# Building a minibinder around a monooxygenase phenylalanine

A phenylalanine on one strand of the target, an antibiotic biosynthesis monooxygenase from Actinomycetes, meets a cluster of aromatic side chains from a 74-residue minibinder. The surrounding site is rich in arginine. All structures and outcomes here come from prediction, and none is measured.

Target sequence: MKGSVRVLLHLRVPPGEENRVEDLYHRVSRELEGTPGLLRNELLQGLAVPEEWAVLSEWRDTDAFRAWENGPHHRDATAPLRPYQNRAAGSVFGLYEVRAEY

Starting binder: SEAAEELEFAAMQLLYFLIRMLSPEAQERVLERLRNSGSPRLQRLVRRFDEEEREWDEDWNEFRRENFGEEASQ

Co-folded model of the target and the binder:
Amino acid sequence: MKGSVRVLLHLRVPPGEENRVEDLYHRVSRELEGTPGLLRNELLQGLAVPEEWAVLSEWRDTDAFRAWENGPHHRDATAPLRPYQNRAAGSVFGLYEVRAEY
Amino acid sequence: SEAAEELEFAAMQLLYFLIRMLSPEAQERVLERLRNSGSPRLQRLVRRFDEEEREWDEDWNEFRRENFGEEASQ
Repeated sequence: MKGSVRVLLHLRVPPGEENRVEDLYHRVSRELEGTPGLLRNELLQGLAVPEEWAVLSEWRDTDAFRAWENGPHHRDATAPLRPYQNRAAGSVFGLYEVRAEY
Repeated sequence: SEAAEELEFAAMQLLYFLIRMLSPEAQERVLERLRNSGSPRLQRLVRRFDEEEREWDEDWNEFRRENFGEEASQ
């Protein structure tokens, strides 16, 4: 939908820790269930650089995302993934507005 | 020995993971007890939590500035 928002969280997953990151991602996603305006989220692994992963979340609009990030629980809900956040990527987070889709 | 060091590293990693899965209140209580433990290794684990939260705050505030022109108050 035009006007919806995509949020990226960039991760770095060392070899041998893939299953652990997947388990932590499931924990985070269960805590996020029912969040107003959160439409879906996905855990992605890079094909060119297999250690570079990402969580891609889809939000109804910017207001929905900001209500969540300004709320009392976003910090604790996402804490399990903290050790895998890819700070070397220049920016751990990305935010995009959908201008078109099919 | 190398094996003892590997086991100790694995134990600290397991403890780290378990603490991360606790409720915020339980996590705070456990970290406070570990901070006061007198064990340099456990205190190092506590510092890891403190550092990761500080780094997260820095990254999040930068993200807010870049995208919304705002920074978390205080």

That target residue is Phe93, and the binder's third helix covers it with Trp56, Trp60 and Phe63. Acidic residues along this helix pair with target Arg75, Arg82 and Arg87, while the first helix lies against target Arg20, Leu24 and Arg27. Each design is compared with the working design, the best so far, which is initially the starting binder.

## The first helix and the Phe93 patch

Q: Binder Gln13, on the first helix, has no lasting contact with the target. What does changing glutamine 13 to lysine do?

A: Computed binding stays about level, and glutamine is kept. The lysine finds no steady partner either.

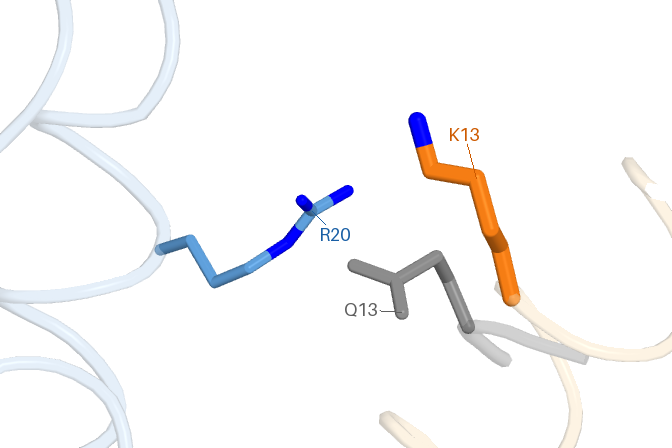
Glutamine 13 to lysine near target Arg20, with the old side chain gray, the new one orange and target residues blue. These views use one predicted model apiece and draw its polar contacts as dashes; the description keeps to bonds found in a majority of the models.

Q: Binder Asp59, on the third helix, forms a salt bridge with target Arg87 and rests against Val92 and Phe93. How does aspartate 59 to serine fare?

A: It ranks higher, and Ser59 enters the working design. Serine hydrogen-bonds to target Gln85 and Arg87 while still touching Val92 and Phe93. A small, neutral hydroxyl may suit this partly nonpolar spot better than a charge, which is costly to shield from water.

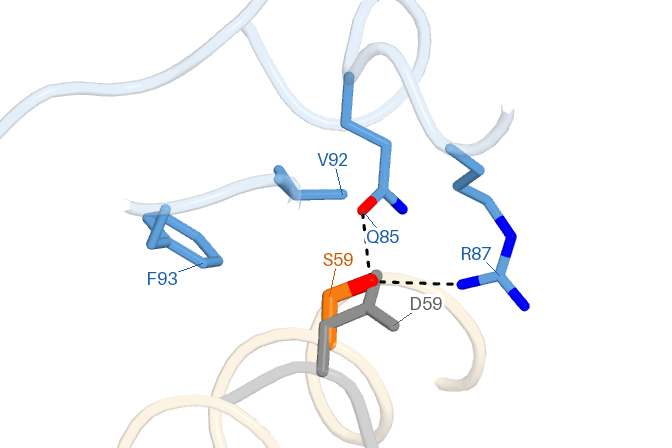
Aspartate 59 to serine among target Gln85, Arg87, Val92 and Phe93.

## The arginine rim and the helices around it

Q: What follows from combining leucine 14 to threonine with glutamate 70 to aspartate? Binder Leu14, on the first helix, has no regular target partner, and Glu70, in the tail, pairs with target Arg66.

A: A predicted gain, so both carry forward. Asp70 keeps the salt bridge despite lying near the like charge of target Glu69, and Thr14 makes no steady contact. Binder Phe68 now reaches target Thr62, and binder Glu55 gains a backbone hydrogen bond with target Gln85. Neither substitution can be credited separately.

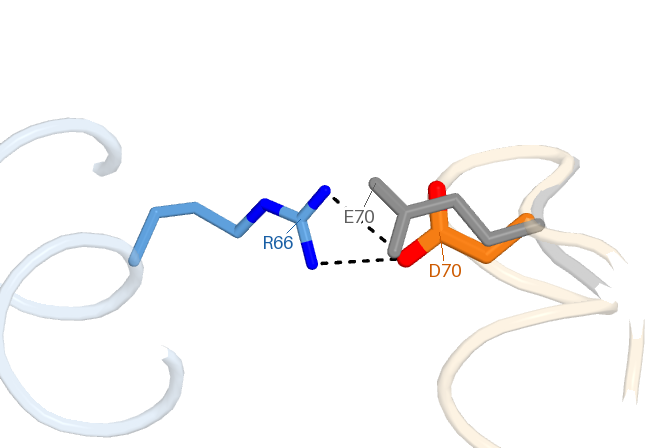
Glutamate 70 to aspartate beside target Arg66.

Q: Suppose the binder takes isoleucine 19 to leucine, glutamate 28 to glutamine, serine 59 to aspartate and aspartate 70 to glutamate. Ile19 and Glu28, on the first and second helices, lack stable target contacts, while Ser59 bonds to target Gln85 and Arg87, and Asp70 pairs with target Arg66. What happens?

A: Computed binding goes down sharply, and the set is discarded. The binder can no longer be placed reliably on the target. Losing Ser59 may contribute, but the starting binder docks with both Asp59 and Glu70, so those reversals are an incomplete explanation.

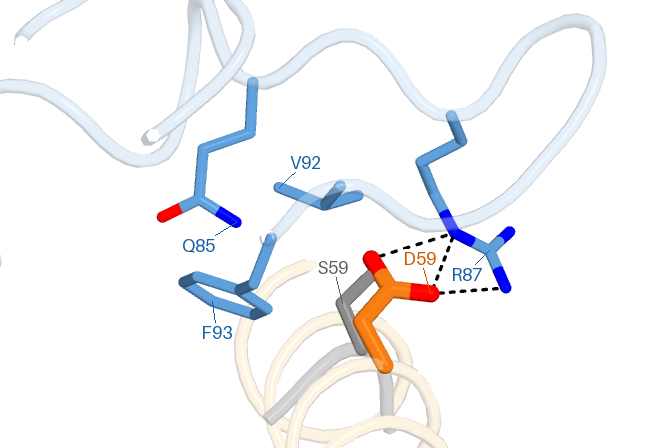
Serine 59 to aspartate with target Gln85, Arg87, Val92 and Phe93.

Q: Binder Arg20, on the first helix, hydrogen-bonds to the backbone of target Ala79 and lies against Pro80 and Pro83. Binder Arg35, on the second, has no steady partner. On the third, Glu53 pairs with target Arg75 and Arg82, and Asp57 with Arg75. What comes of arginine 20 to phenylalanine, arginine 35 to lysine, glutamate 53 to aspartate and aspartate 57 to glutamate together?

A: The predicted loss is large, and none is adopted. Both acids keep their salt bridges, Lys35 stays free, and Phe20 touches target Ala79, Arg82 and Pro83. Its ring cannot supply the hydrogen bond to Ala79, and backbone bonds with target Arg27 and Gln85 also disappear. These losses may matter, though no single substitution can be blamed.

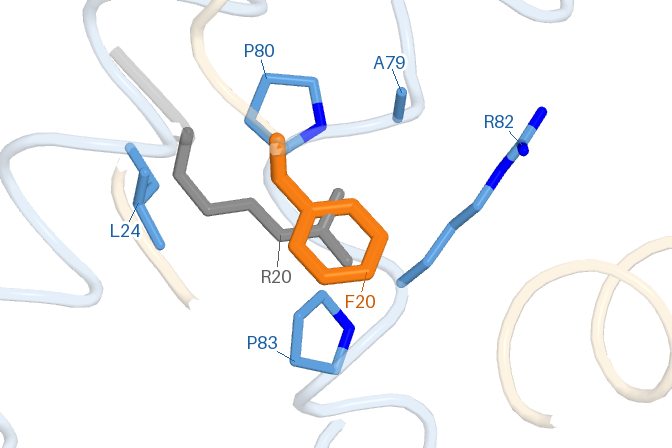
Binder arginine 20 to phenylalanine near target Ala79, Pro80, Arg82 and Pro83.

Q: With Thr14, Ser59 and Asp70 in place, binder Gln13 still lacks a steady partner. What does glutamine 13 to lysine do here?

A: It is expected to hurt, so glutamine stays. Lys13 sits near target Arg20, where the positive charges may repel, and binder Glu55 loses its backbone bond with target Gln85.

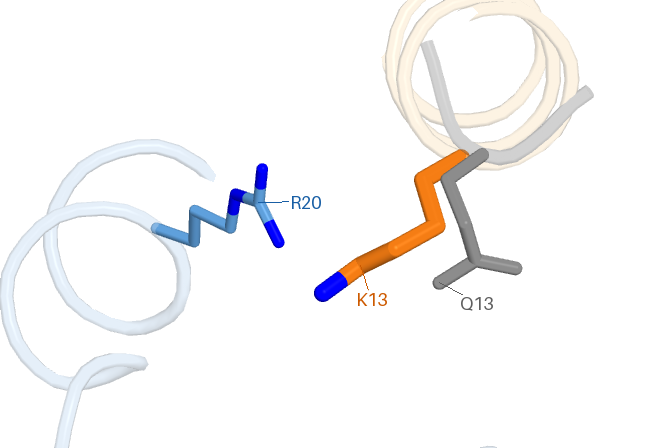
Glutamine 13 to lysine next to target Arg20.

## Along the third helix

Q: Binder Leu45 makes no sustained contact with the target. Does leucine 45 to phenylalanine matter?

A: The design ranks lower and is set aside. Phe45 does not engage the target either. Elsewhere, binder Phe17 gains contact with target Leu24 and the backbone bond with target Gln85 is lost, but these distant shifts offer no clear explanation.

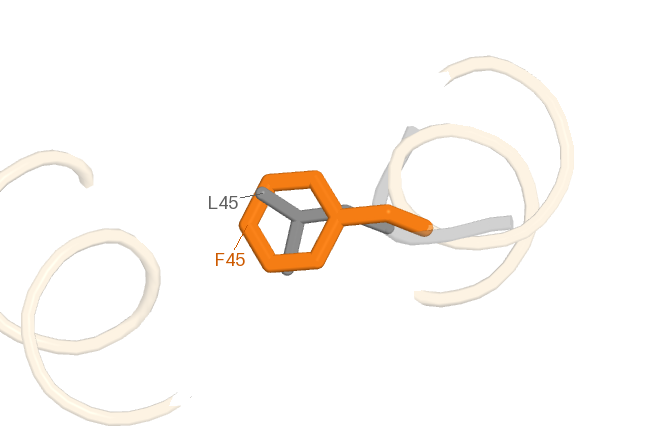
Leucine 45 to phenylalanine, with no target residue near enough to draw.

Q: Binder Glu58 forms a salt bridge with target Arg87. What is the effect of shortening glutamate 58 to aspartate?

A: Predicted binding is essentially unchanged, and Glu58 remains. The shorter acid loses the bridge, which suggests that this pair adds little, perhaps because binder Glu55 and Ser59 also engage Arg87.

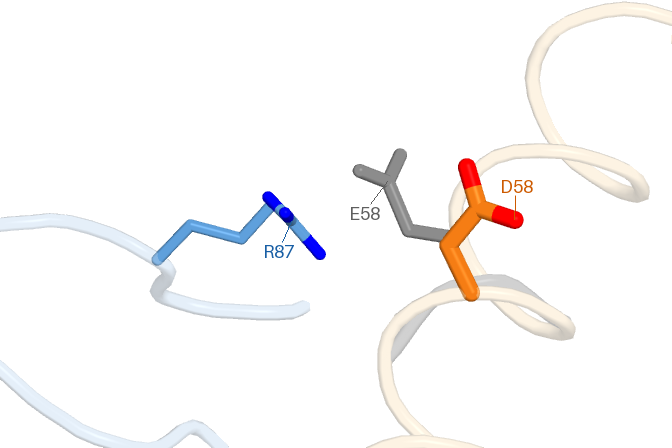
Glutamate 58 to aspartate beside target Arg87.

Q: Binder Glu53 pairs with target Arg75 and Arg82 and lies along the latter. What about glutamate 53 to proline?

A: Computed binding goes far down, and the substitution is dropped. No dependable bound arrangement emerges. Proline removes the charge and lacks the backbone hydrogen a helix needs, so it probably distorts the segment carrying binder Trp56 and Trp60.

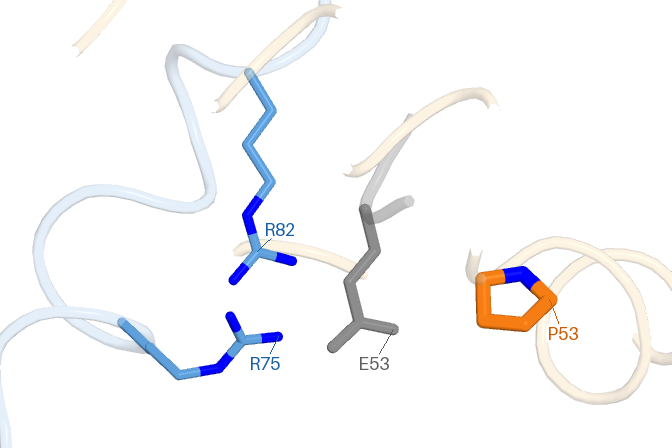
Glutamate 53 to proline, overlaid on the earlier design's pose, with target Arg75 and Arg82.

Q: Binder Trp60 nestles among target Trp68, Glu69, His74 and Phe93 and hydrogen-bonds to Glu69. How does tryptophan 60 to arginine compare?

A: It brings a predicted loss, so tryptophan stays. Arg60 forms a salt bridge with Glu69, bonds to its backbone and still touches His74, but it gives up Trp68 and Phe93 and approaches the positive target Arg75. The new charge pair apparently cannot replace a broad ring in this aromatic pocket.

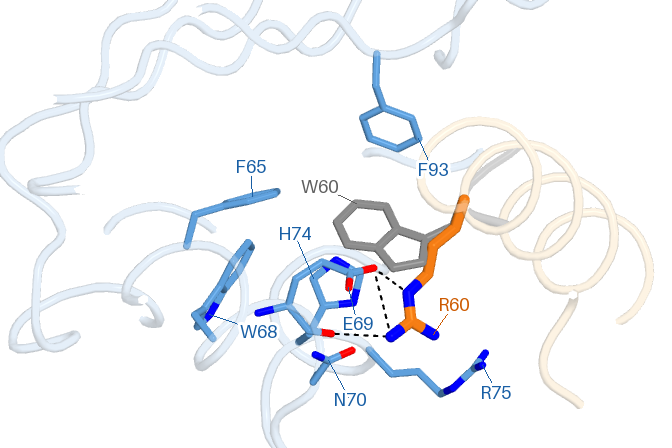
Tryptophan 60 to arginine among target Trp68, Glu69, His74, Arg75 and Phe93.

## The first helix and the edges of the site

Q: Binder Tyr16, on the first helix, only grazes target Pro83. What results from tyrosine 16 to serine?

A: Computed binding goes up, and Ser16 joins the working design. Serine has no steady target contact itself, but binder Thr14 now hydrogen-bonds to target Arg20, and binder Phe17 meets target Asp23 and Leu24. Removing the bulky ring may let the helix settle differently, even though backbone bonds with target Ala79 and Gln85 are lost.

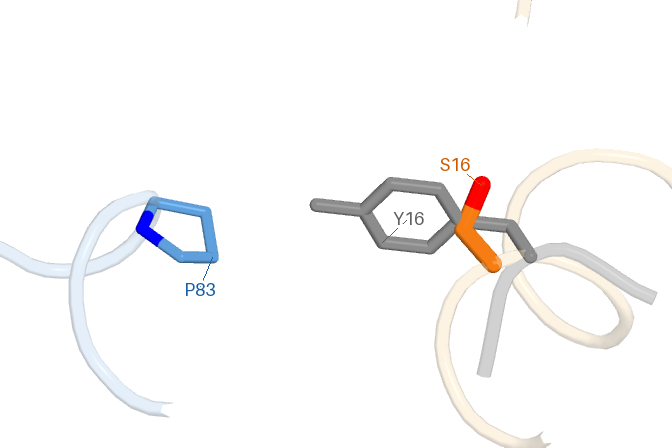
Tyrosine 16 to serine near target Pro83.

Q: Binder Gln13 now brushes target Arg20. How does glutamine 13 to lysine fare in this setting?

A: The ranking hardly moves, and the working design stands. Lys13 forms a salt bridge with target Glu17, but a pair at the edge of an interface competes with water and may be worth little.

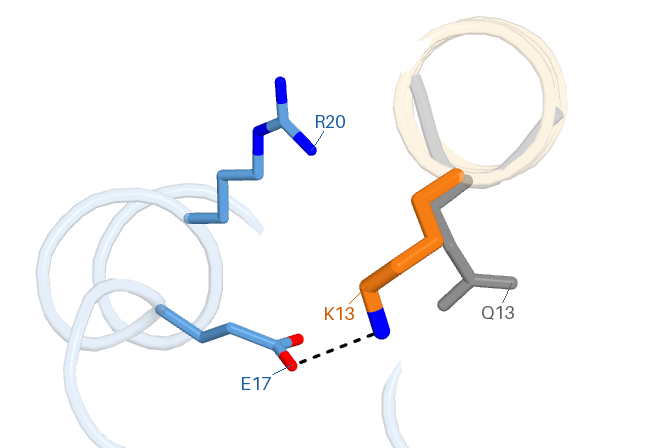
Glutamine 13 to lysine with target Glu17 and Arg20.

Q: What if glutamine 13 to lysine comes with serine 23 to aspartate, leucine 45 to phenylalanine and glutamate 53 to aspartate? In the binder, Gln13 skims target Arg20, the loop residue Ser23 skims target Arg27, Leu45 has no steady partner, and Glu53 lies against target Arg75 and Arg82, pairing with Arg75.

A: Together they are expected to help, and all four are kept. Lys13 pairs with target Glu17 and Asp53 with target Arg82, while Asp23 only just reaches Arg27 and Phe45 stays unengaged. Binder Arg20 regains its bond to target Ala79, though close to the like charge of Arg82.

The new charge pairs may contribute, but the cause is unresolved. Alone, Lys13 ranks level or lower, and Phe45 ranks lower in an earlier working design, so their effects may depend on the surrounding sequence.

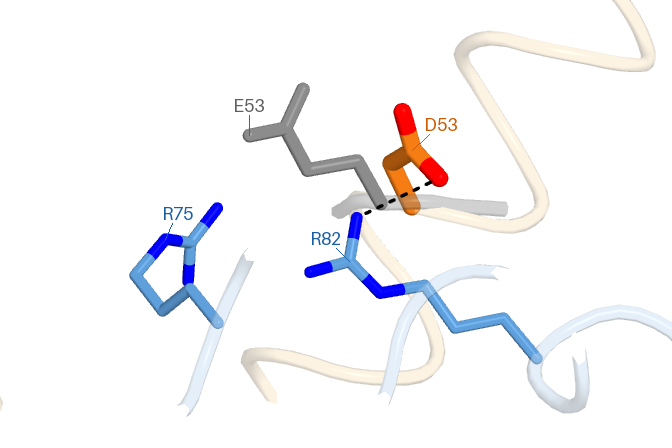
Glutamate 53 to aspartate beside target Arg75 and Arg82.

## Beyond the contact surface

Q: Binder Arg48, on the third helix, holds no lasting target contact. What does removing its charge, by changing arginine 48 to glutamine, do?

A: There is no clear predicted gain or loss, and arginine is retained. Gln48 also lacks a partner, so the interface seems indifferent to this charge.

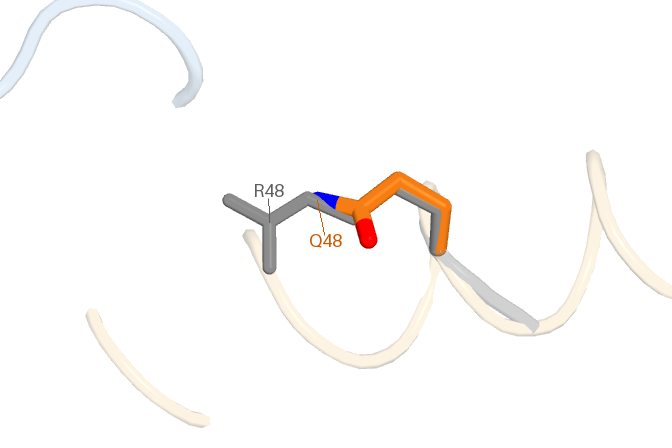
Arginine 48 to glutamine, with no target residue within drawing range.

Q: Binder Glu2, at the start of the first helix, does not engage the target. How does glutamate 2 to threonine rank?

A: About the same, leaving Glu2 in place. Threonine makes no steady contact either, probably because this end of the helix lies away from the site.

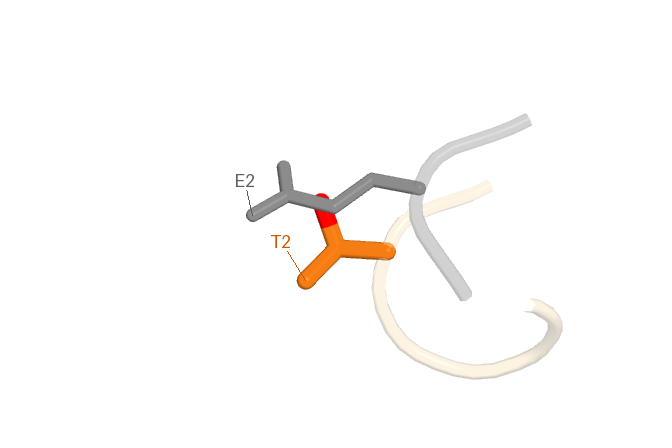
Glutamate 2 to threonine, with no target residue close enough to show.

Q: Binder Phe9, also on the first helix, has no regular target partner. What follows from phenylalanine 9 to lysine?

A: Computed binding holds roughly steady, and Phe9 stays. Lys9 forms no lasting contact, which may be why so large a chemical change matters so little.

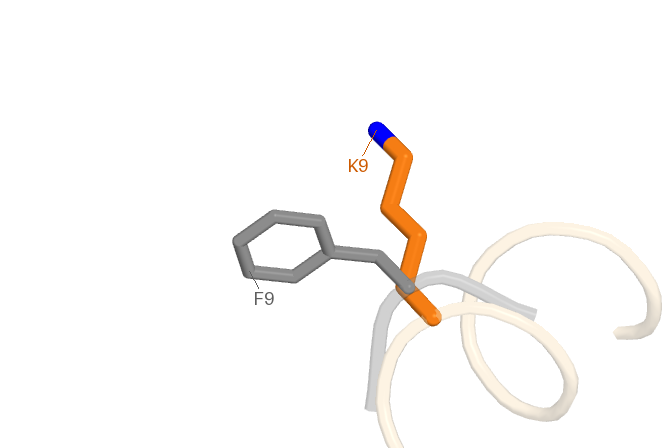
Phenylalanine 9 to lysine, with no target residue near enough to appear.

## The whole interface

The best design overall carries Lys13, Thr14, Ser16, Asp23, Phe45, Asp53, Ser59 and Asp70. It ranks far higher than the starting binder, and its interface is predicted with confidence.

Best binder: SEAAEELEFAAMKTLSFLIRMLDPEAQERVLERLRNSGSPRLQRFVRRFDEEDREWDESWNEFRRENFGDEASQ

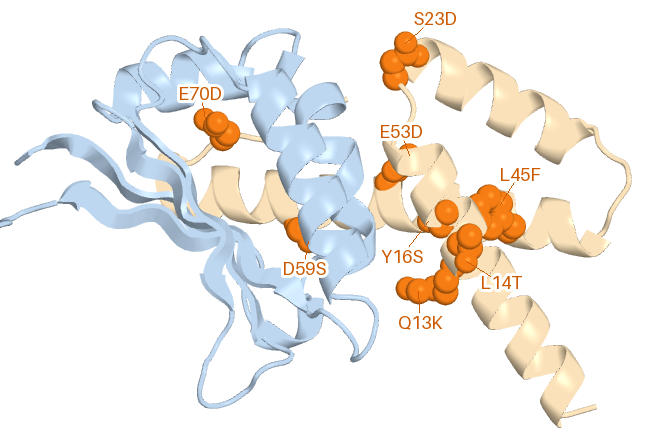
The final complex, with the target pale blue, the binder pale orange and side chains that differ from the start as orange spheres.

The predictions favor an aromatic core on the binder's third helix. Trp56, Trp60 and Phe63 surround target Phe93, and binder Phe68 extends the cover over target Phe65 and Leu95. Of these, only Trp60 is tested by substitution, and it outranks arginine. Beside the rings, binder position 59 favors a small, neutral hydrogen-bonding serine over aspartate.

Around the core, the favored design places acids at binder positions 53, 57 and 70, facing target Arg82, Arg75 and Arg66 respectively. On its first helix, nonpolar Phe17 and Met21 cover target Leu24, Thr14 bonds to target Arg20, the binder's own Arg20 bonds to target Ala79, and position 16 favors serine over tyrosine.

The predictions argue against proline at binder position 53 and against trading the ring at position 60 for a charge. They also caution against valuing every salt bridge equally, since making one at binder position 13 or breaking one at 58 can leave computed binding level. What they favor is an unbroken helix with rings at the center, a small polar residue beside them and acids toward the arginine rim.